# Minibinder variants against a Caudoviricetes head-to-tail adaptor

The target was a head-to-tail adaptor from Caudoviricetes.

Target sequence: MVEVEDSILKTTKKALNLPADYTAFDQDIIMHINSVFFTLEQLGLGPVGGGFTITGDEETWADYMGIDKYNAVRSYMYLQVRILFDPPTSSFALEALKQQAKEWEWRLNVYIESKPKGVTNV

Starting binder sequence: SNLTDEQYQVLLEFLQEAYSPAFIASDQGEASPELDAFIEFLREALAEIRRAKEESREAYRRAILEAVAEMRRRFPGYFEEAMRMMRPQ

This is the structural model for those sequences.
Amino acid sequence: MVEVEDSILKTTKKALNLPADYTAFDQDIIMHINSVFFTLEQLGLGPVGGGFTITGDEETWADYMGIDKYNAVRSYMYLQVRILFDPPTSSFALEALKQQAKEWEWRLNVYIESKPKGVTNV
Amino acid sequence: SNLTDEQYQVLLEFLQEAYSPAFIASDQGEASPELDAFIEFLREALAEIRRAKEESREAYRRAILEAVAEMRRRFPGYFEEAMRMMRPQ
Repeated sequence: MVEVEDSILKTTKKALNLPADYTAFDQDIIMHINSVFFTLEQLGLGPVGGGFTITGDEETWADYMGIDKYNAVRSYMYLQVRILFDPPTSSFALEALKQQAKEWEWRLNVYIESKPKGVTNV
Repeated sequence: SNLTDEQYQVLLEFLQEAYSPAFIASDQGEASPELDAFIEFLREALAEIRRAKEESREAYRRAILEAVAEMRRRFPGYFEEAMRMMRPQ
């Protein structure tokens, strides 16, 4: 069961190992999160009508995915934002991170193609 | 044996990059007391490394080596998994 109270911004900051009350990078992180939501929309995910974005820490994963959604979206978000916001300095570590993100993208595509309902919903 | 600055940076990145997969695994519902302890260990170790860096170069380097050694000792399974993912040299 998806925990509908989880803030997209707060969980993404936690994945980046940033304290919840450290807000200095919030606008940059929000921009990157919204860029990834645009990519997810192009893959076929997100609310009907498209255009989902966040503006602060109030928007939740339940707002984006509804109840009982496939958690691969969260993992993809965390990895992509890490790559955009604070990439590793070594090319080896960066390529490993990109490969992980591609594996989660593949899982997302498989999930989308296997959905029996046919709606653009995760 | 004295390591180069580059080698210390590789060890630091090894610790930093172990955090993301652990956090993702917990978020995906693979949470366990051992995984929770490992995530908390990494948070504490990385915080200590940051504090040590402000004290001296020697303290910084020692904190990195101690964190890697403690990770291997307390969390050998997660250590081996991180080694496979990062392939540090």

All structures and changes in binding described here were computational predictions, and none was measured experimentally.

## Trial 1: Asp27→Glu

Asp27, in binder helix 1, formed a salt bridge with target Arg74 and lay against target Tyr78. Predicted affinity fell sharply with glutamate, and the starting design was kept. The variant could not be placed reliably on the target. The charge was unchanged, so the extra length may have been hard to accommodate in this version of the interface.

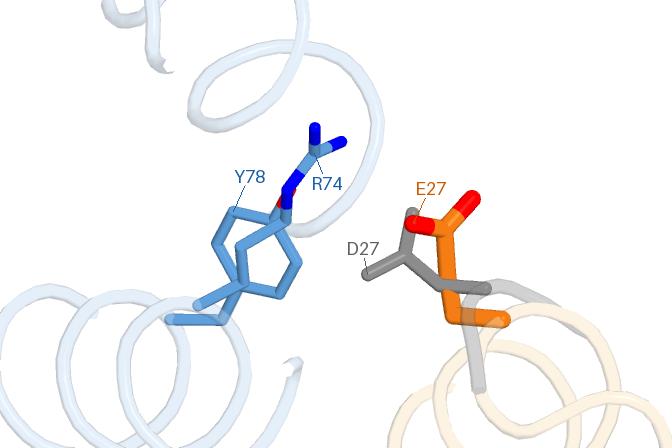
Asp27→Glu, with the old side chain in gray, the new one in orange and target Arg74 and Tyr78 in blue. Each close-up shows one of several predicted models, with close polar atoms joined by dashes; the discussion ignores those that don't recur across predictions.

## Trial 2: Gln28→Leu

Binder Gln28, also in helix 1, touched target Asn71 and Trp104 and hydrogen-bonded to target Ser75 and the Asn71 backbone. Leucine was predicted to be very damaging and was discarded. No dependable binding mode emerged, perhaps in part because a leucine side chain cannot form hydrogen bonds.

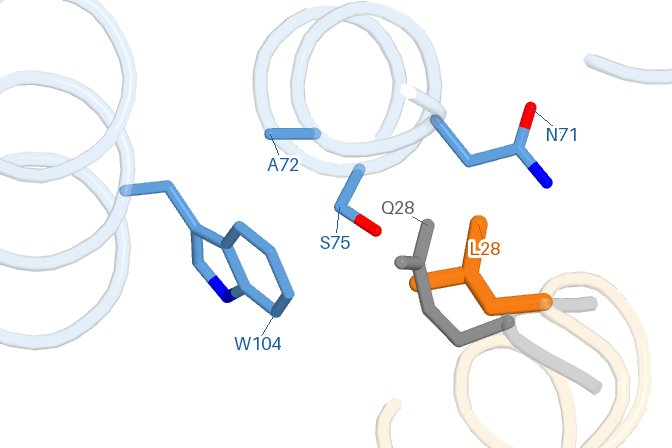
Gln28→Leu, overlaid on the earlier design's pose, near target Asn71, Ser75 and Trp104.

## Trial 3: Ile24→Val

Ile24, in binder helix 1, rested against target Leu79. Computed binding went down with valine, so isoleucine stayed. The variant's position on the target was uncertain, but removing a methyl group may have loosened this hydrophobic contact.

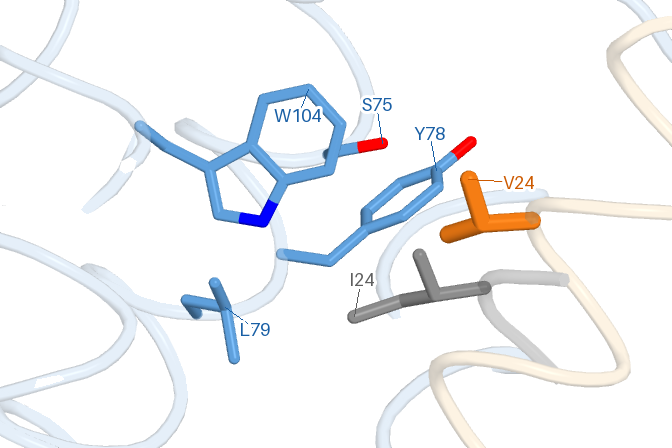
Ile24→Val beside target Ser75, Tyr78, Leu79 and Trp104.

## Trial 4: Pro21→Val + Ile24→Leu

In binder helix 1, Pro21 grazed target Gln100, and Ile24 met target Leu79. The pair of mutations was predicted to be strongly harmful and was dropped. The modelled complex was too uncertain to show new contacts. Leucine's different branching might have fitted poorly, although the two effects could not be separated.

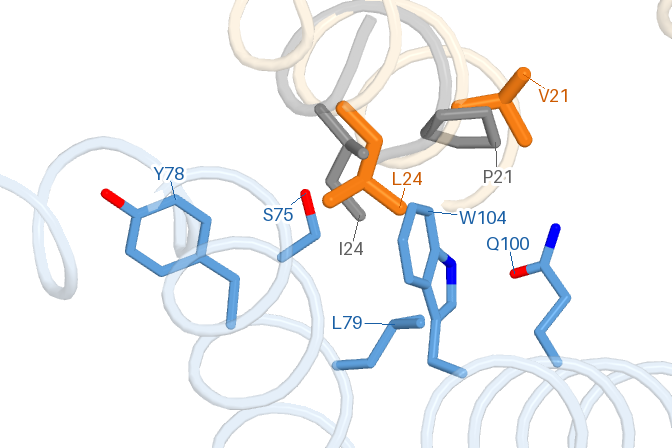
Pro21→Val + Ile24→Leu with target Tyr78, Leu79, Gln100 and Trp104.

## Trial 5: Phe23→Asp + Gln28→Thr

Phe23, in binder helix 1, covered target Lys14, Ala15 and Tyr78, while binder Gln28 engaged target Asn71, Ser75 and Trp104. Predicted affinity fell steeply, and neither mutation was kept. No trustworthy pose was obtained. Exchanging a packed aromatic ring for a small charged group was a plausible cause, as was the shorter reach of threonine.

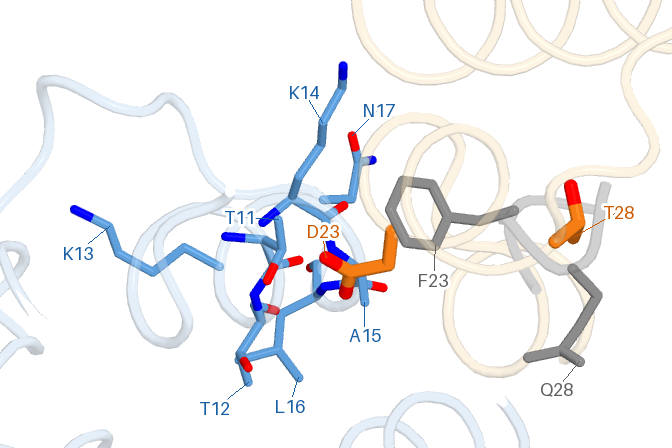
Phe23→Asp + Gln28→Thr, overlaid on the earlier design's pose, with target Thr11 through Asn17.

## Trial 6: Gln28→Glu

This mutation put a carboxylate in place of the binder amide that bonded to target Ser75 and the Asn71 backbone. Computed binding went far down, leaving the starting design as the best design so far. The binder's placement was unresolved. Glutamate's side chain cannot donate a hydrogen bond, and its charge may have been costly to bury beside target Trp104.

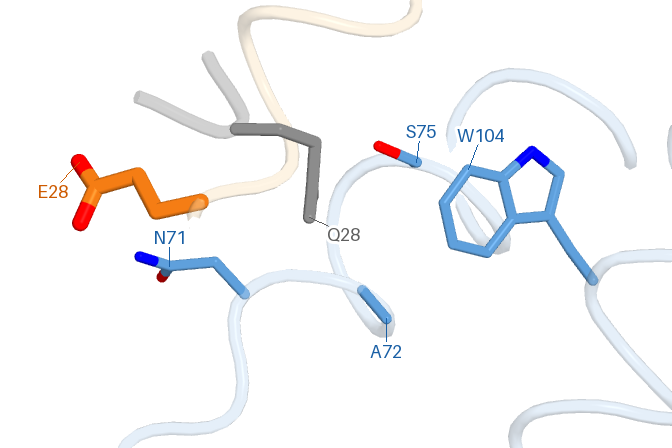
Gln28→Glu among target Asn71, Ala72, Ser75 and Trp104.

## Trial 7: Glu17→Val

Glu17, in binder helix 1, formed a salt bridge with target Arg82. Predicted affinity rose sharply with valine, which was carried forward. Val17 nestled against target Ala93 and Leu97, while binder Glu13 gained contact with target Pro88 and binder Pro21 settled against target Gln100. Covering this nonpolar patch was apparently worth more than the salt bridge, whose attraction would have been partly offset by the cost of stripping water from its charges.

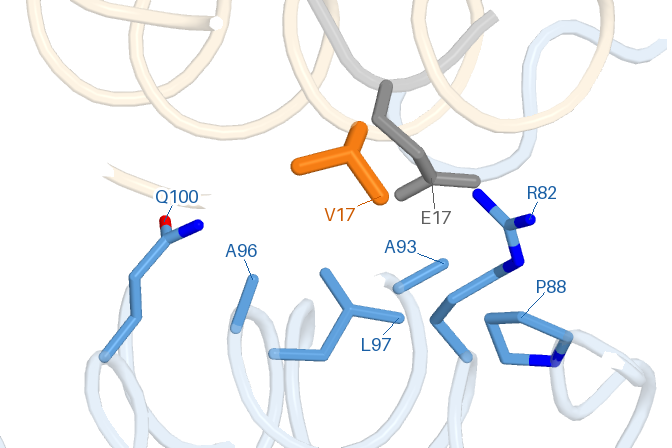
Glu17→Val with target Arg82, Pro88, Ala93, Leu97 and Gln100.

## Trial 8: Ser20→Leu

Ser20, in binder helix 1, made only glancing contact with target Leu79, Arg82, Leu97 and Gln100. Leucine was predicted to be advantageous and joined Val17 in the best design so far. It fitted against target Ala15, Tyr78, Leu79 and Arg82, probably filling a largely nonpolar space that the small, polar serine had left open.

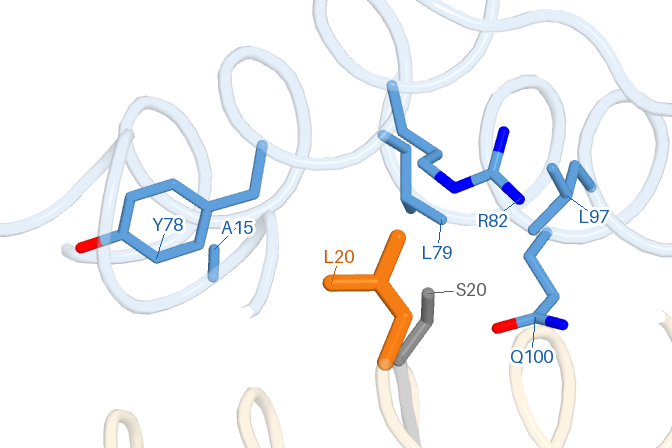
Ser20→Leu among target Ala15, Tyr78, Leu79 and Arg82.

## Trial 9: Glu13→Leu + Tyr19→Met

In binder helix 1, Glu13 touched Pro88 in a target loop and hydrogen-bonded to its neighbors Thr89 and Ser90. Binder Tyr19 bonded to the backbone of target Lys14 and leaned on target Ala15 and Asn17. Computed binding went down greatly, and the pair was rejected. No reliable pose remained. Both mutations removed hydrogen-bonding groups, and either loss could have been responsible.

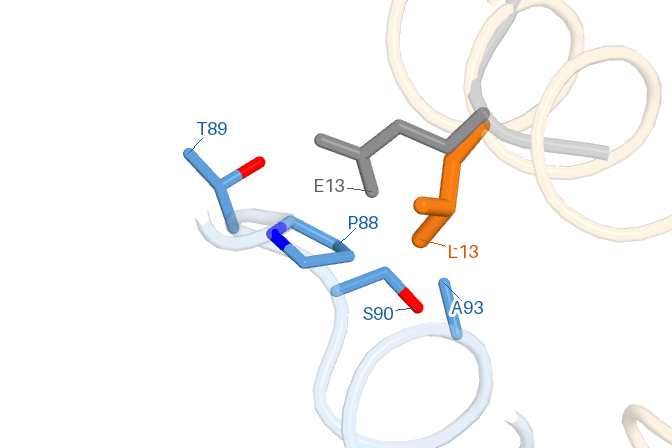
Glu13→Leu, overlaid on the earlier design's pose, near target Pro88, Thr89, Ser90 and Ala93.

## Trial 10: Tyr19→Glu

Here binder Tyr19, the partner of target Lys14, Ala15 and Asn17, was changed alone. The mutation was predicted to be harmful and was not retained. Glu19 formed a salt bridge with target Arg82 instead. Binder Glu13 traded its contacts with target Pro88 and Thr89 for packing against Ser90 and Phe92, and binder Gln16 bonded to target Thr89. The new ion pair seemingly did not repay the lost tyrosine contacts and the rearrangement at the loop.

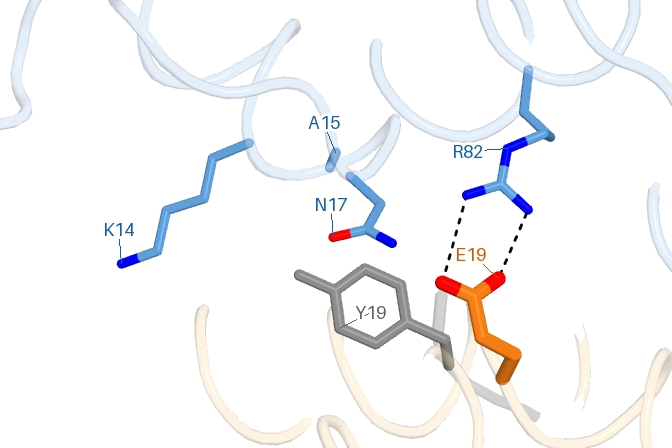
Tyr19→Glu with target Lys14, Ala15, Asn17 and Arg82.

## Trial 11: Pro21→Thr + Arg87→Phe

Binder Pro21 lightly touched target Gln100, and Arg87, in a loop near the binder's C terminus, had no consistent partner. Computed binding went up, and both mutations entered the best design so far. Thr21 hydrogen-bonded to target Gln100, and Phe87 lay against target Phe92. Binder Glu13 and Met85 gained contact with target Ala93 and Gln100, respectively, while binder Asp27 lost a hydrogen bond to target Tyr78. The new polar bond, the aromatic contact or the removal of a helical proline could each have contributed, as neither mutation was tested alone.

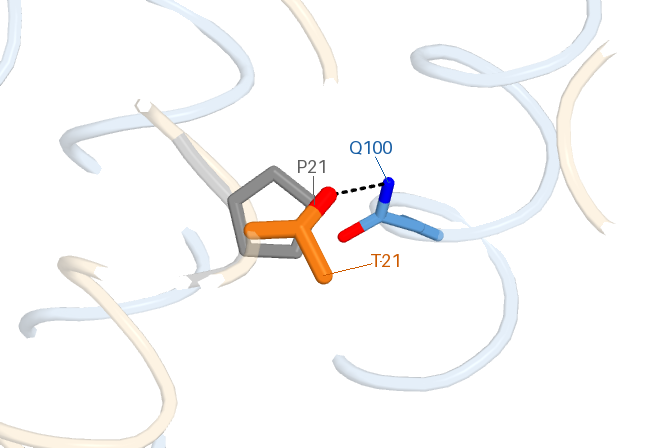
Pro21→Thr beside target Gln100.

## Trial 12: Glu13→Tyr + Gln28→Asn

Binder Glu13 bonded to target Thr89 and Ser90 and touched Pro88 and Ala93, while binder Gln28 met target Asn71, Ser75 and Trp104. The pair was predicted to be tolerated, without a clear gain, and was not adopted. Tyr13 lay along the same target loop and still bonded to Thr89. Asn28 kept target Ser75 and Trp104 but lost Asn71. Binder Ile24 and Leu46 also reached target Tyr78 and Asn17, respectively. Retained and added contacts may have balanced the losses.

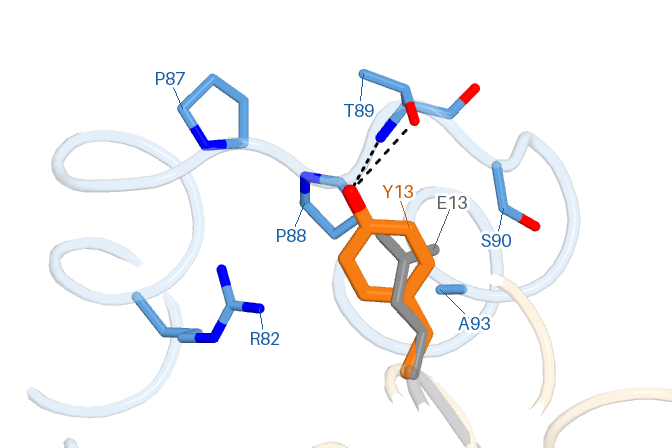
Glu13→Tyr near target Pro88, Thr89, Ser90 and Ala93.

## Trial 13: Asp27→Glu + Arg43→Glu

Binder Asp27 paired with target Arg74, and Arg43, in binder helix 2, sat against the similarly charged target Lys14. Predicted affinity was essentially unchanged, and both original residues stayed. Glu27 kept the salt bridge and added packing and a hydrogen bond with target Tyr78. Glu43 only brushed target Lys14 and Asn17, the latter now engaged by binder Leu46 and Arg50. The contrast with trial 1 suggested that the intervening mutations helped the interface accommodate Glu27, although a contribution from Glu43 could not be excluded.

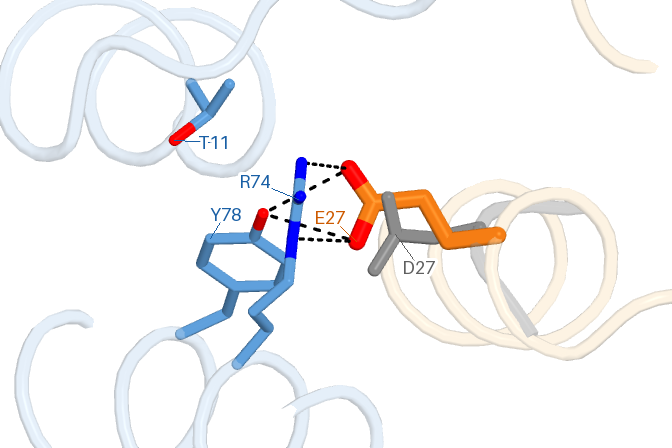
Asp27→Glu with target Thr11, Arg74 and Tyr78.

## Trial 14: Glu13→Asn + Tyr19→Asn

Binder Glu13 held the target's Pro88–Ser90 loop, and binder Tyr19 met target Lys14, Ala15 and Asn17. Predicted affinity fell, and the pair was set aside. Asn13 preserved most loop contacts, and binder Leu46 reached target Asn17, but Asn19 lost the backbone bond and scarcely reached target Ala15 and Asn17. Together with trial 10, this made the missing tyrosine the likelier cause.

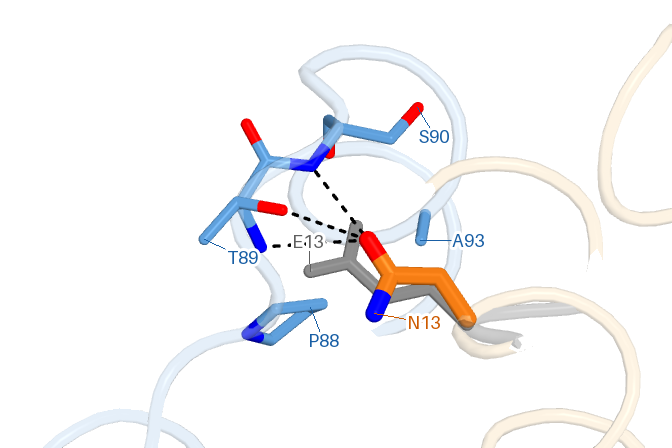
Glu13→Asn beside target Pro88, Thr89, Ser90 and Ala93.

## Trial 15: Gln16→Gly + Met86→Trp

Gln16, in binder helix 1, hydrogen-bonded to target Arg82, and Met86, in binder helix 4, rested on target Phe92 and Ala93. The combination was predicted to be damaging and was dropped. Trp86 kept methionine's partners, whereas Gly16 made no lasting contact. The lost bond and glycine's low helix propensity offered an explanation, but tryptophan's bulk could also have mattered.

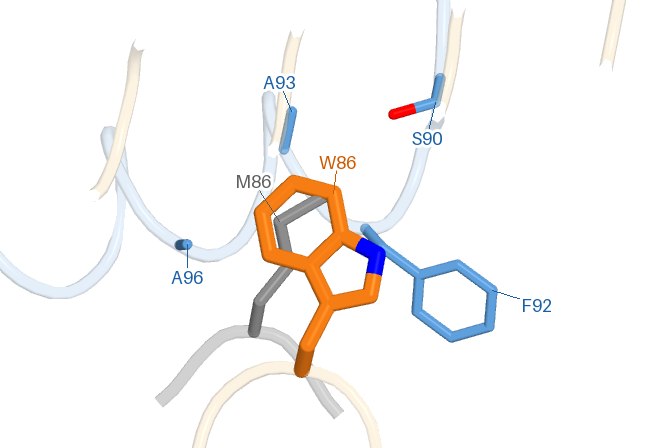
Met86→Trp with target Ser90, Phe92, Ala93 and Ala96.

## Trial 16: Gln28→Tyr

Binder Gln28 still bonded to target Asn71 and Ser75 and touched Trp104. Tyrosine was predicted to be harmless but no better, so glutamine remained. The ring lay against target Asn71, Ala72 and Trp104 without those hydrogen bonds, and binder Ile24 and Asp27 gained contacts with target Tyr78. Broader packing may have replaced the polar bonds, or this interface may have depended less on position 28 than the starting one did.

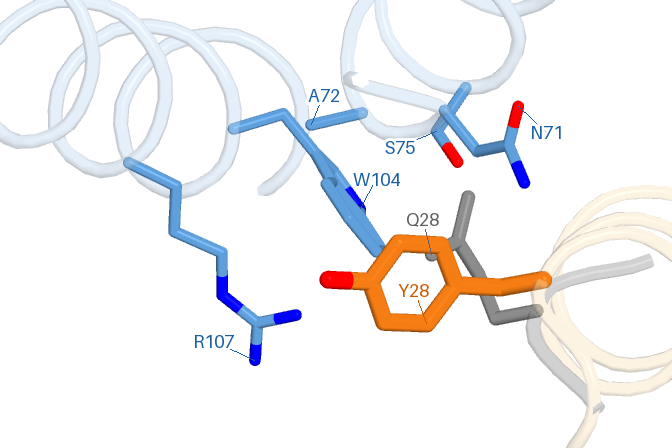
Gln28→Tyr among target Asn71, Ala72, Ser75 and Trp104.

## Trial 17: Arg43→Glu

Binder Arg43 touched target Lys14, bringing positive charges together. Computed binding held steady when its charge was reversed, and the mutation was not kept. Glu43 formed a salt bridge with target Lys14, while binder Leu46 touched target Asn17 and binder Arg50 hydrogen-bonded to it. These favorable-looking contacts did not explain the lack of a gain.

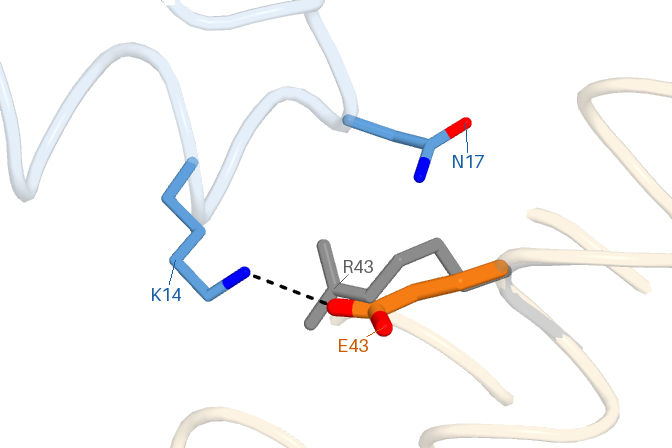
Arg43→Glu near target Lys14 and Asn17.

## Trial 18: Val17→Leu

Binder Val17 sat against target Ala93 and Leu97. Leucine left predicted affinity about level, and valine was retained. Leu17 kept target Leu97 and exchanged Ala93 for Ala96, suggesting that either aliphatic side chain covered the patch adequately.

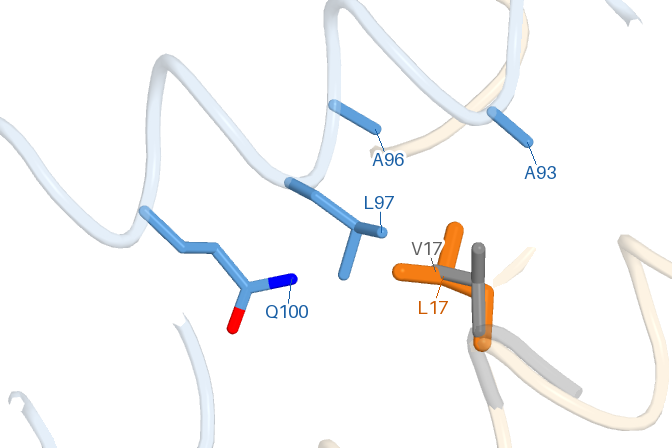
Val17→Leu with target Ala93, Ala96, Leu97 and Gln100.

## Final design: Glu17→Val + Ser20→Leu + Pro21→Thr + Arg87→Phe

The variant from trial 11 was the best overall, with a confidently modelled interface and a predicted affinity far above that of the starting design.

Final binder sequence: SNLTDEQYQVLLEFLQVAYLTAFIASDQGEASPELDAFIEFLREALAEIRRAKEESREAYRRAILEAVAEMRRRFPGYFEEAMRMMFPQ

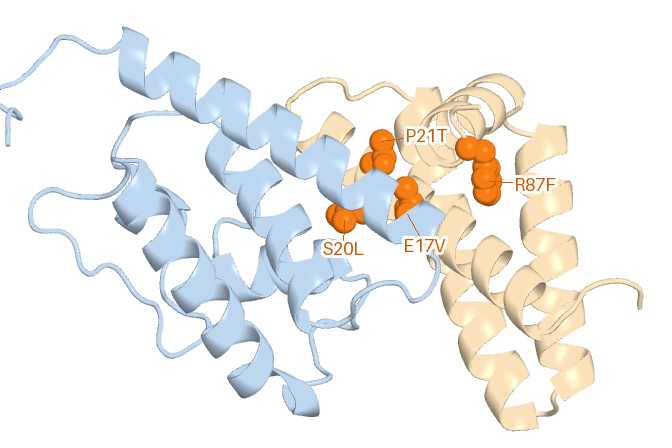
The final complex, with the target in pale blue, the binder in pale orange and side chains that differ from the start as orange spheres.

## What the predictions favored

The predictions favored a hydrophobic stripe along binder helix 1. It comprised valine or leucine at position 17 against target Leu97, leucine at 20 between target Ala15, Leu79 and Arg82, and isoleucine at 24 against target Leu79. Binder Phe23 extended it toward target Tyr78, though it was never changed alone. Nearer the C terminus, binder Met86 and Phe87 met target Phe92. The support for Phe87 was shared with binder Thr21, a hydrogen-bonding partner of target Gln100.

Around this core, the predictions favored binder Tyr19 against target Lys14, Ala15 and Asn17, and every variant lacking it fared worse. They also supported a side chain at binder position 13 able to hydrogen-bond to the target's Thr89–Ser90 loop, and glutamine at 16 facing target Arg82, although that evidence came from paired mutations. Aspartate at binder position 27, opposite target Arg74, and glutamine at 28, beside target Ser75 and Trp104, were the safest choices, as alternatives were tolerated only in the improved design.

The predictions argued against glutamate at binder positions 17, 19 and 28, smaller side chains at 20 and 24, and possibly glycine within helix 1. Salt bridges from binder positions 17, 19 and 43 brought no net computed advantage, so close nonpolar packing with the surrounding hydrogen bonds preserved was the better guide.